This site poses a problem of mixed chemistry: nonpolar side chains lie among charged ones and exposed backbone, so a binder must cover the greasy parts without stranding polar groups away from water. The target is a winged helix-turn-helix transcriptional regulator from a Bdellovibrionales bacterium, and the binder is an 81-residue minibinder that meets it with a four-stranded sheet and nearby loops. All structures and verdicts here are computed, and no affinity has been measured.

Target: MAAVVVNKRQAKEVSEIFKSFSHPSRLLMLCRLSDGACSVQELQDACGLEQAPTSQFLARLRKEGRVVGERHGNQVLYSLTDPRMIELLKTLYRLYCDA

Starting binder: DAVFRELERLAEAAKRERSQESLRRAVAYARAHRDELGESFHEYPNRRGSTQFFIFVGRYYHILERDAKGRYHLLGSRRLQ

Co-folded model of the target and the binder:
Amino acid sequence: MAAVVVNKRQAKEVSEIFKSFSHPSRLLMLCRLSDGACSVQELQDACGLEQAPTSQFLARLRKEGRVVGERHGNQVLYSLTDPRMIELLKTLYRLYCDA
Amino acid sequence: DAVFRELERLAEAAKRERSQESLRRAVAYARAHRDELGESFHEYPNRRGSTQFFIFVGRYYHILERDAKGRYHLLGSRRLQ
């Protein structure tokens, strides 16, 4: 097993990722986002939040560069920008939820 | 090198045209050169029957999806950092 070595900047960046997981509703939203592009309504359905708090978290994710939104017809579809987030969520599921 | 330059050209064409052919061609090229591209290309099928594609070339990332009906969508193109 290789040693885990991070510098202070890397540690800050990774800790911000973990803050995103630190609330069950946000984790559910991230899991839904990892399963393909989705609308705000689909995210609300996945996490059980109202539209405003759902949109506020999406705005935070967009500001952090973690999601992009693109207009498709009457709605905006959101997707994760970093495939490593998908890998992390799948690993967490495998270790803690699927075991 | 030549693989990254060609993929950049195809991705830019896909961004500009947004046609099924241009999107399909960019993905097909990336898949054909997966070994050379390494972490610059990711492919994630999902439980909804669609597949997400991530292409990192030049100073851009491009996110595409092929839906369950086989249609391609450009989900975003953004400049890296």

Each mutant is made from, and compared with, the current lead, initially the starting binder. Residues are the binder's unless marked as the target's.

## Mutant 1

What's the effect of His42Trp on binding?

Prediction: Positive. On strand 1, histidine touches only target Pro83, whereas tryptophan also reaches target Arg84 and Glu87. Its broad ring probably helps by covering the nonpolar stems of those charged side chains. Arg48 also gains a hydrogen bond to the backbone of target Asp35. This mutant becomes the current lead.

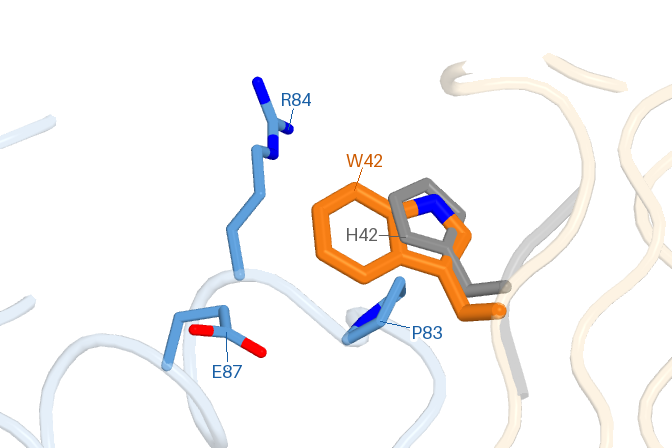
His42Trp beside target Pro83, Arg84 and Glu87, with the old side chain gray, the new one orange and target residues blue. The close-ups each come from a single predicted structure, whose polar contacts are dashed; the text goes by what most predictions agree on, which may be fewer bonds.

## Mutant 2

Tighter or looser binding after Trp42Tyr/Leu74Tyr?

Prediction: Much looser. Trp42 covers three target residues, while Leu74, on strand 4, only grazes target Glu70 and His72. Shrinking the ring at 42 may be costly, but the mutant cannot be placed reliably, so its contacts are unknown.

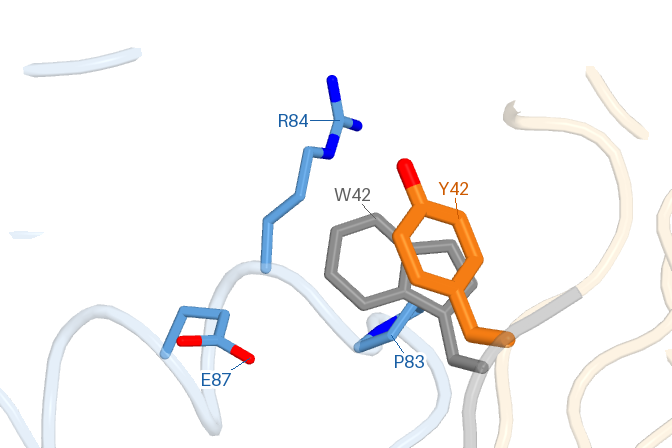
Trp42Tyr with target Pro83, Arg84 and Glu87.

## Mutant 3

What's Arg48Glu/Phe56Lys likely to do to binding?

Prediction: Likely diminish it. The loop residue Arg48 forms a salt bridge with target Asp35, despite lying near target Arg32, and Phe56 on strand 2 rests on target Pro83. Neither replacement keeps a steady contact. Glutamate may be repelled by the aspartate, and lysine is a poor stand-in for a ring against proline.

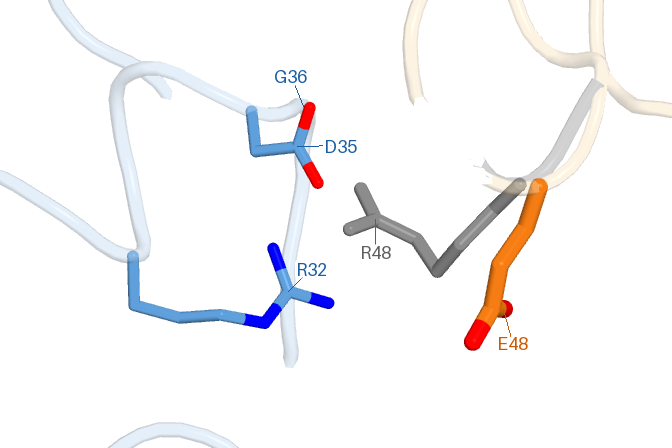
Arg48Glu with target Arg32, Asp35 and Gly36.

## Mutant 4

How does Phe56His/Arg78Ile affect binding?

Prediction: Negative, strongly so. The pair alters both the ring on target Pro83 and the strand 4 arginine lying against target Val68. No trustworthy arrangement of the complex emerges, so contacts cannot explain the loss.

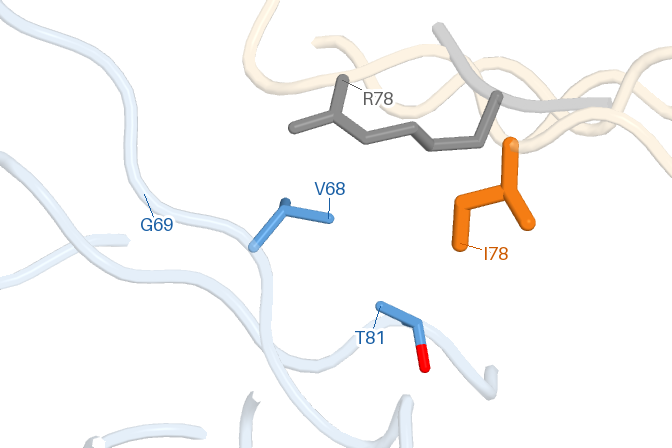
Arg78Ile with target Val68, Gly69 and Thr81.

## Mutant 5

Is binding tighter or looser after Phe56Gln/Arg78Gln?

Prediction: Looser. Gln56 gives up phenylalanine's contact with target Pro83, and Gln78 lies against target Thr81 instead of Val68. Trp42 also loses target Arg84. All three polar replacements at 56 accompany losses, suggesting a need for a nonpolar ring, though none is tested alone.

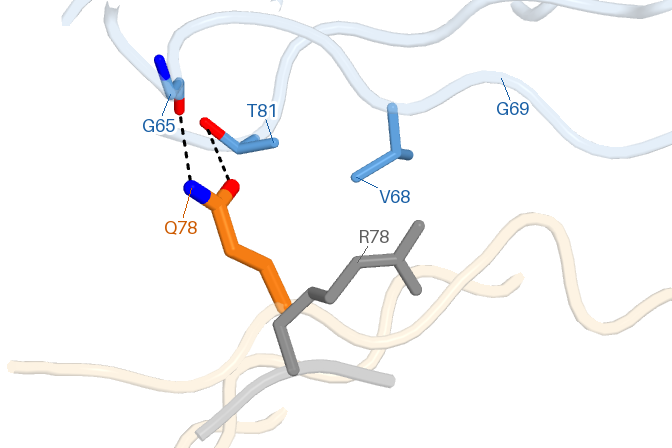
Arg78Gln with target Gly65, Val68, Gly69 and Thr81.

## Mutant 6

What is Tyr61Trp likely to do to binding?

Prediction: Likely nothing. On strand 3, tyrosine sits against target Thr81, while tryptophan moves onto target Pro83. Phe56 loses that proline, Trp42 loses target Arg84, and Arg78 trades target Val68 for Gly65 and Thr81. Gains and losses seem to cancel, and the current lead stays.

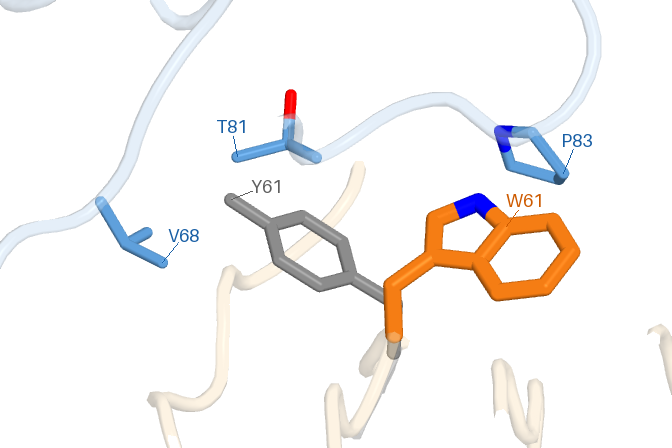
Tyr61Trp with target Val68, Thr81 and Pro83.

## Mutant 7

What's the effect of Tyr61Val?

Prediction: Positive. Valine keeps only a faint touch on target Thr81, and Arg78 again moves from target Val68 to Gly65 and Thr81. This time Phe56 and Trp42 keep their contacts. A small, strand-favoring side chain may allow the shift without crowding its neighbors. This becomes the current lead.

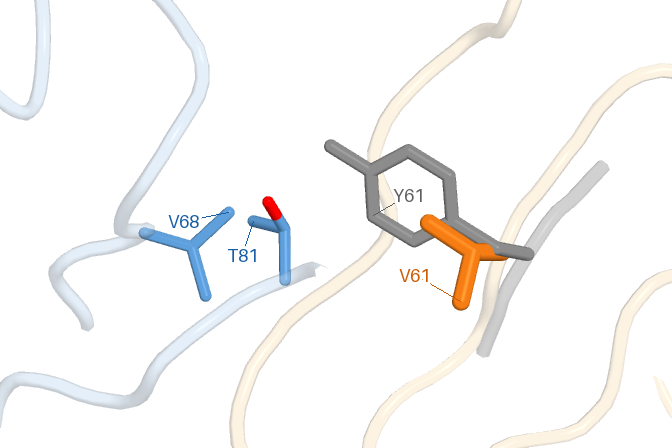
Tyr61Val with target Val68 and Thr81.

## Mutant 8

Tighter or looser after Tyr44His/Ile63Phe?

Prediction: Looser. On strand 1, histidine retains tyrosine's packing on target Pro83, Ile86 and Glu87, but drops its hydrogen bond to the proline's backbone. On strand 3, Phe63 keeps target Thr81 and adds Val68. Pro45 gains a backbone hydrogen bond to target Lys90, yet Leu75 loses target Ser79 and Arg78 loses target Thr81. Polarity at 44 or crowding at 63 could be responsible.

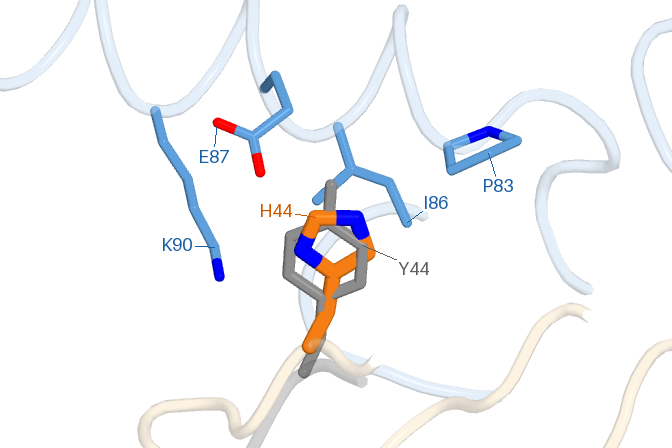
Tyr44His with target Pro83, Ile86, Glu87 and Lys90.

## Mutant 9

What's Ala68Pro likely to do to binding?

Prediction: Likely nothing. Neither residue at this loop position steadily touches the target, and the loop appears to tolerate proline's rigidity. The substitution is not kept.

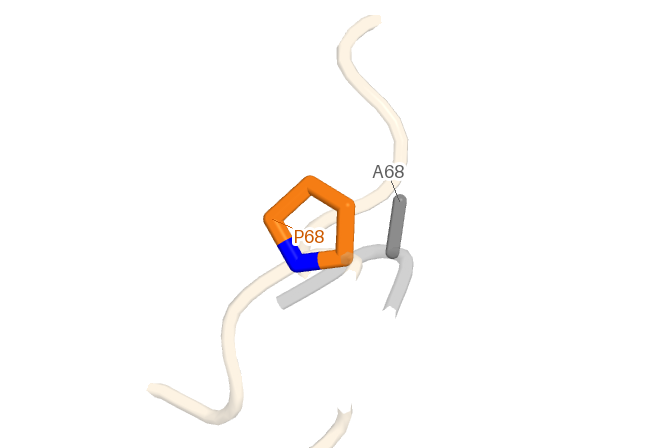
Ala68Pro, with no target residue near enough to draw.

## Mutant 10

What does Gly76Trp do to binding?

Prediction: Negative, by a wide margin. Glycine on strand 4 scarcely meets target Val68, and tryptophan packs against it. However, Arg18 loses its salt bridge to target Glu70, and Gln52 loses target Ser34 and Gly36. The bulky ring probably wedges the surfaces apart.

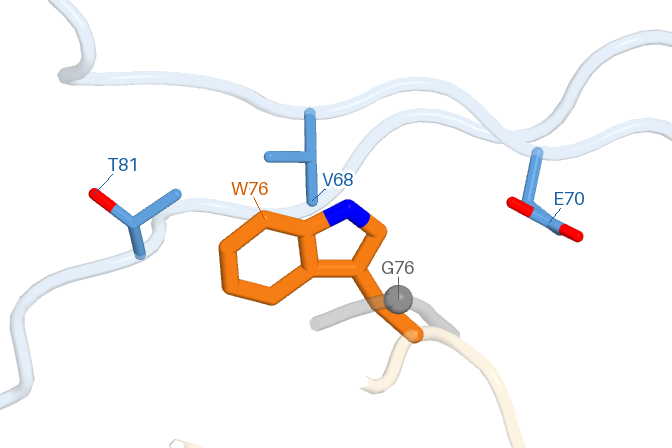
Gly76Trp with target Val68, Glu70 and Thr81.

## Mutant 11

Tighter or looser binding after His73Arg/Leu74Tyr?

Prediction: Tighter. Both original strand 4 residues merely brush target His72. Now Arg73 lies against it and Tyr74 hydrogen-bonds to it through the binder's backbone, plausibly securing this edge of the sheet. Both enter the current lead, and neither can claim sole credit. Tyr74's presence here points toward Trp42Tyr as the trouble in mutant 2.

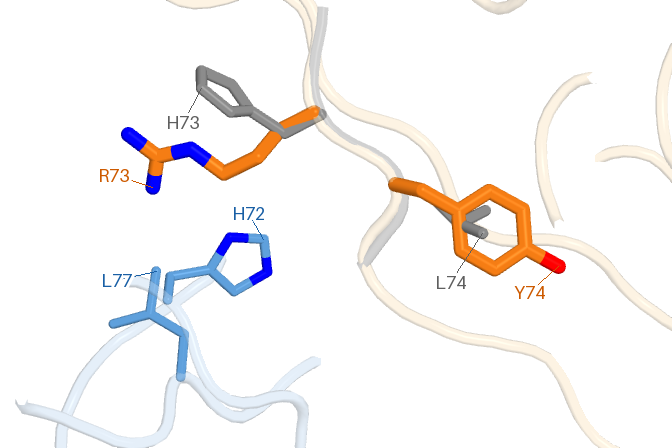
His73Arg/Leu74Tyr with target His72 and Leu77.

## Mutant 12

What is Glu65Gln likely to do to binding?

Prediction: Likely nothing. In the current lead, this strand 3 glutamate only skims target Gly36 and Ala37, and glutamine skims just the alanine. With no salt bridge at stake, the charge seems dispensable. The current lead is unchanged.

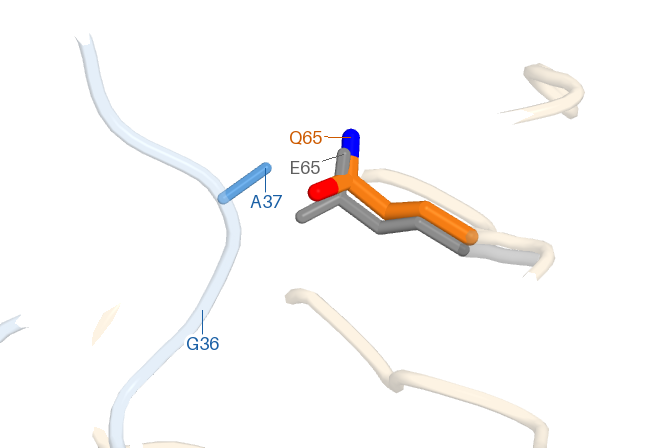
Glu65Gln with target Gly36 and Ala37.

## Mutant 13

What's the effect of Lys69Asp?

Prediction: Neutral. This loop position has no lasting target contact with either charge, which probably explains why the reversal goes unnoticed. Lys69 stays.

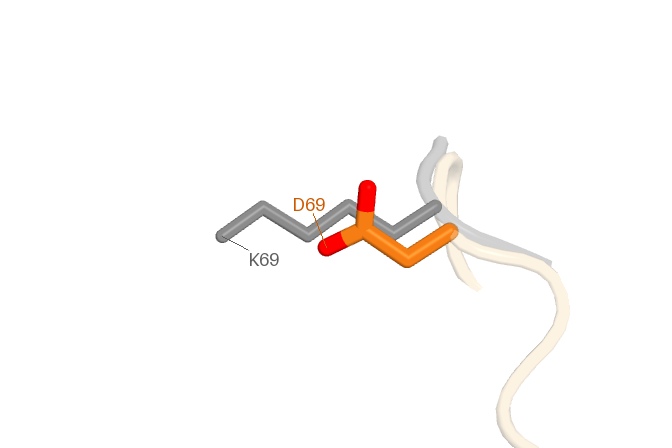
Lys69Asp, with no target residue close enough to show.

## Mutant 14

Is binding tighter or looser after Val61Gln/Ile63Gln?

Prediction: Far looser. Nonpolar contact with target Thr81 gives way to hydrogen bonds: Gln61 reaches its backbone, and Gln63 reaches target Ser79 and the backbone of target Leu80. Leu75 loses target Ser79, while Pro45 gains target Lys90. The new bonds may not repay the cost of stripping water from two amides.

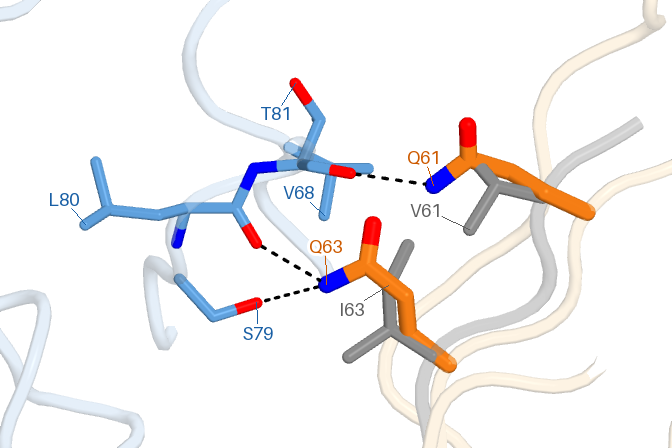
Val61Gln/Ile63Gln with target Val68, Ser79, Leu80 and Thr81.

## Mutant 15

What's Asp1Ser/Tyr44Leu likely to do to binding?

Prediction: Likely enhance it. Position 1 makes no steady contact either way. Leu44 sheds both of tyrosine's hydrogen bonds but still packs on target Pro83, Ile86 and Glu87, so a compact nonpolar group may fit better, though it is not tested alone. Trp42 loses target Glu87, and Pro45 bonds to target Lys90, as it also does in two losing mutants. Both substitutions join the current lead.

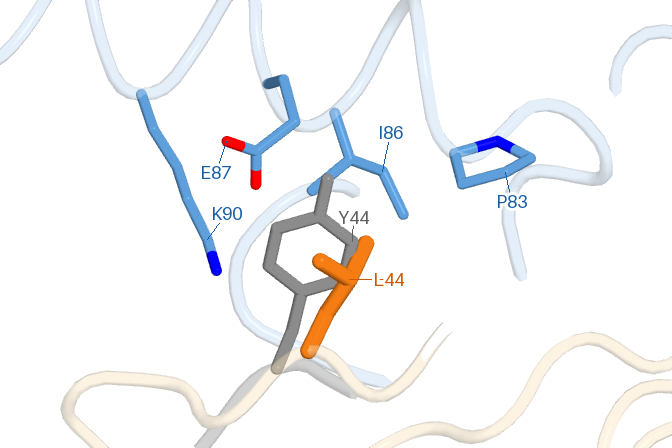
Tyr44Leu with target Pro83, Ile86, Glu87 and Lys90.

## Mutant 16

How does Trp42Val/Arg78Gln affect binding?

Prediction: Negative, and heavily so. Valine keeps target Pro83 but loses target Arg84. Glutamine keeps target Thr81 but loses arginine's packing and backbone hydrogen bond at target Gly65. Both replacements probably lack the necessary reach.

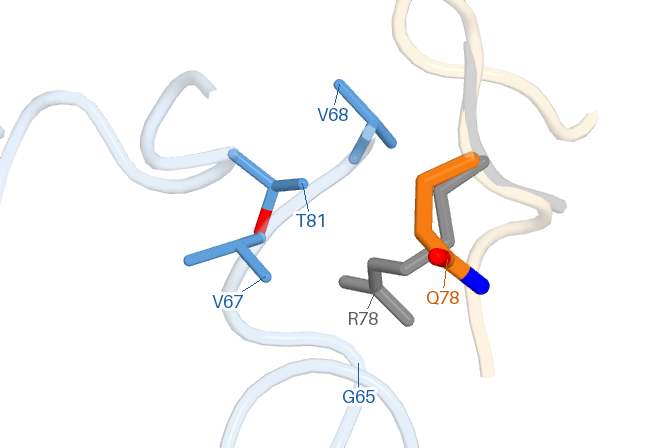
Arg78Gln with target Gly65, Val67, Val68 and Thr81.

## Mutant 17

Tighter or looser after Tyr60Arg/Glu65Gln?

Prediction: Neither, really. On strand 3, position 60 makes no steady target contact before or after, and position 65 still just grazes target Ala37. Both appear peripheral, and neither substitution is kept.

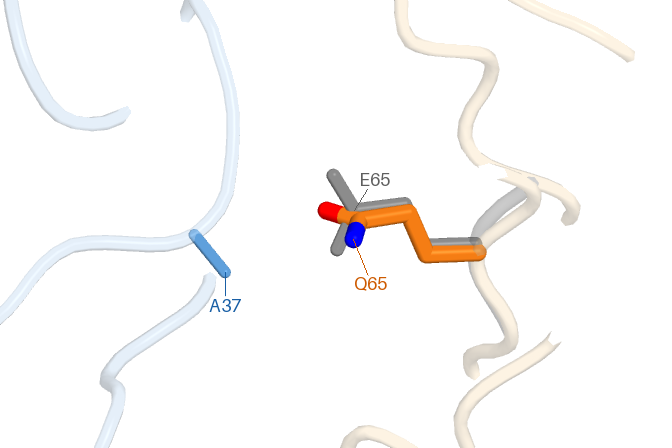
Glu65Gln beside target Ala37.

## Mutant 18

What is Arg78Glu likely to do to binding?

Prediction: Likely diminish it sharply. Arginine lies against target Gly65 and Thr81 and hydrogen-bonds to the glycine's backbone. Glutamate is shorter and cannot donate to a carbonyl, a plausible cause, although the mutant's placement is too uncertain to confirm it. This single substitution shows that position 78 matters in its own right.

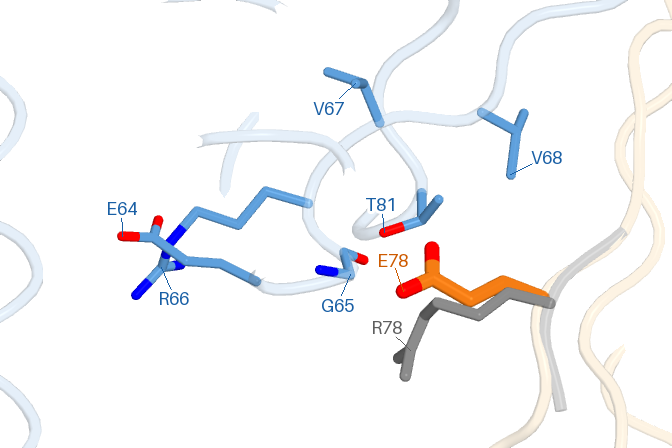
Arg78Glu, laid onto the earlier design's pose, with target Glu64, Gly65, Arg66, Val68 and Thr81.

## Mutant 19

What's the effect of Leu44Phe/Arg47Gln?

Prediction: Negative. Phenylalanine touches the same three target residues as leucine. In the loop, Arg47 rests on target Tyr93 and bonds through its backbone to target Asp35, whereas glutamine only brushes the aspartate. Trp42 regains target Glu87, but Pro45 loses target Lys90 and Arg48 stops packing on target Asp35. A loosened loop or extra bulk at 44 could explain the result.

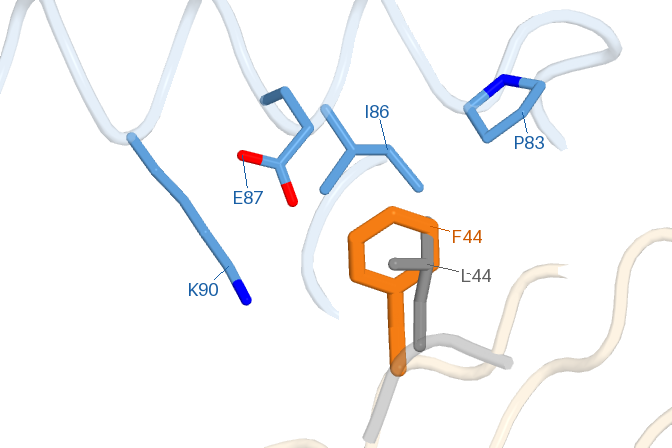
Leu44Phe with target Pro83, Ile86, Glu87 and Lys90.

## What the target asks for

The best design is mutant 15, carrying Asp1Ser/His42Trp/Tyr44Leu/Tyr61Val/His73Arg/Leu74Tyr. Its interface is modelled with confidence, and it is predicted to bind far better than the starting binder.

Final binder: SAVFRELERLAEAAKRERSQESLRRAVAYARAHRDELGESFWELPNRRGSTQFFIFVGRYVHILERDAKGRYRYLGSRRLQ

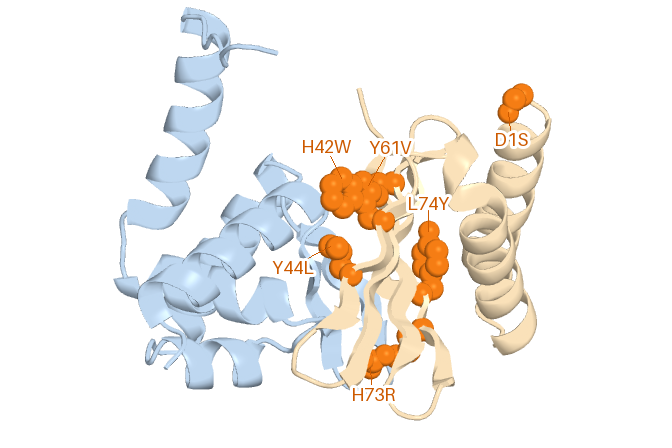
The whole final complex, with the target pale blue, the binder pale orange and side chains that differ from the start as orange spheres.

The predictions favor nonpolar cover over target Thr81, Pro83 and Ile86: a broad tryptophan at 42, leucine at 44, phenylalanines at 54 and 56, and isoleucine at 63, with a small valine alongside at 61. Around this patch they favor long arginines, with Arg78 at target Gly65, Arg47 and Arg48 at target Asp35, Arg18 at target Glu70, and Arg73, accompanied by Tyr74, at target His72. Support is most direct at 42, 61 and 78, which are varied singly, while 18 and 54 are never varied.

The predictions disfavor bulk at 76, acid at 78 and, on the evidence of paired substitutions, acid at 48, smaller residues at 42 and polar groups in place of the nonpolar cover, even when they add hydrogen bonds. They are largely indifferent to the changes tried at 60, 65, 68 and 69.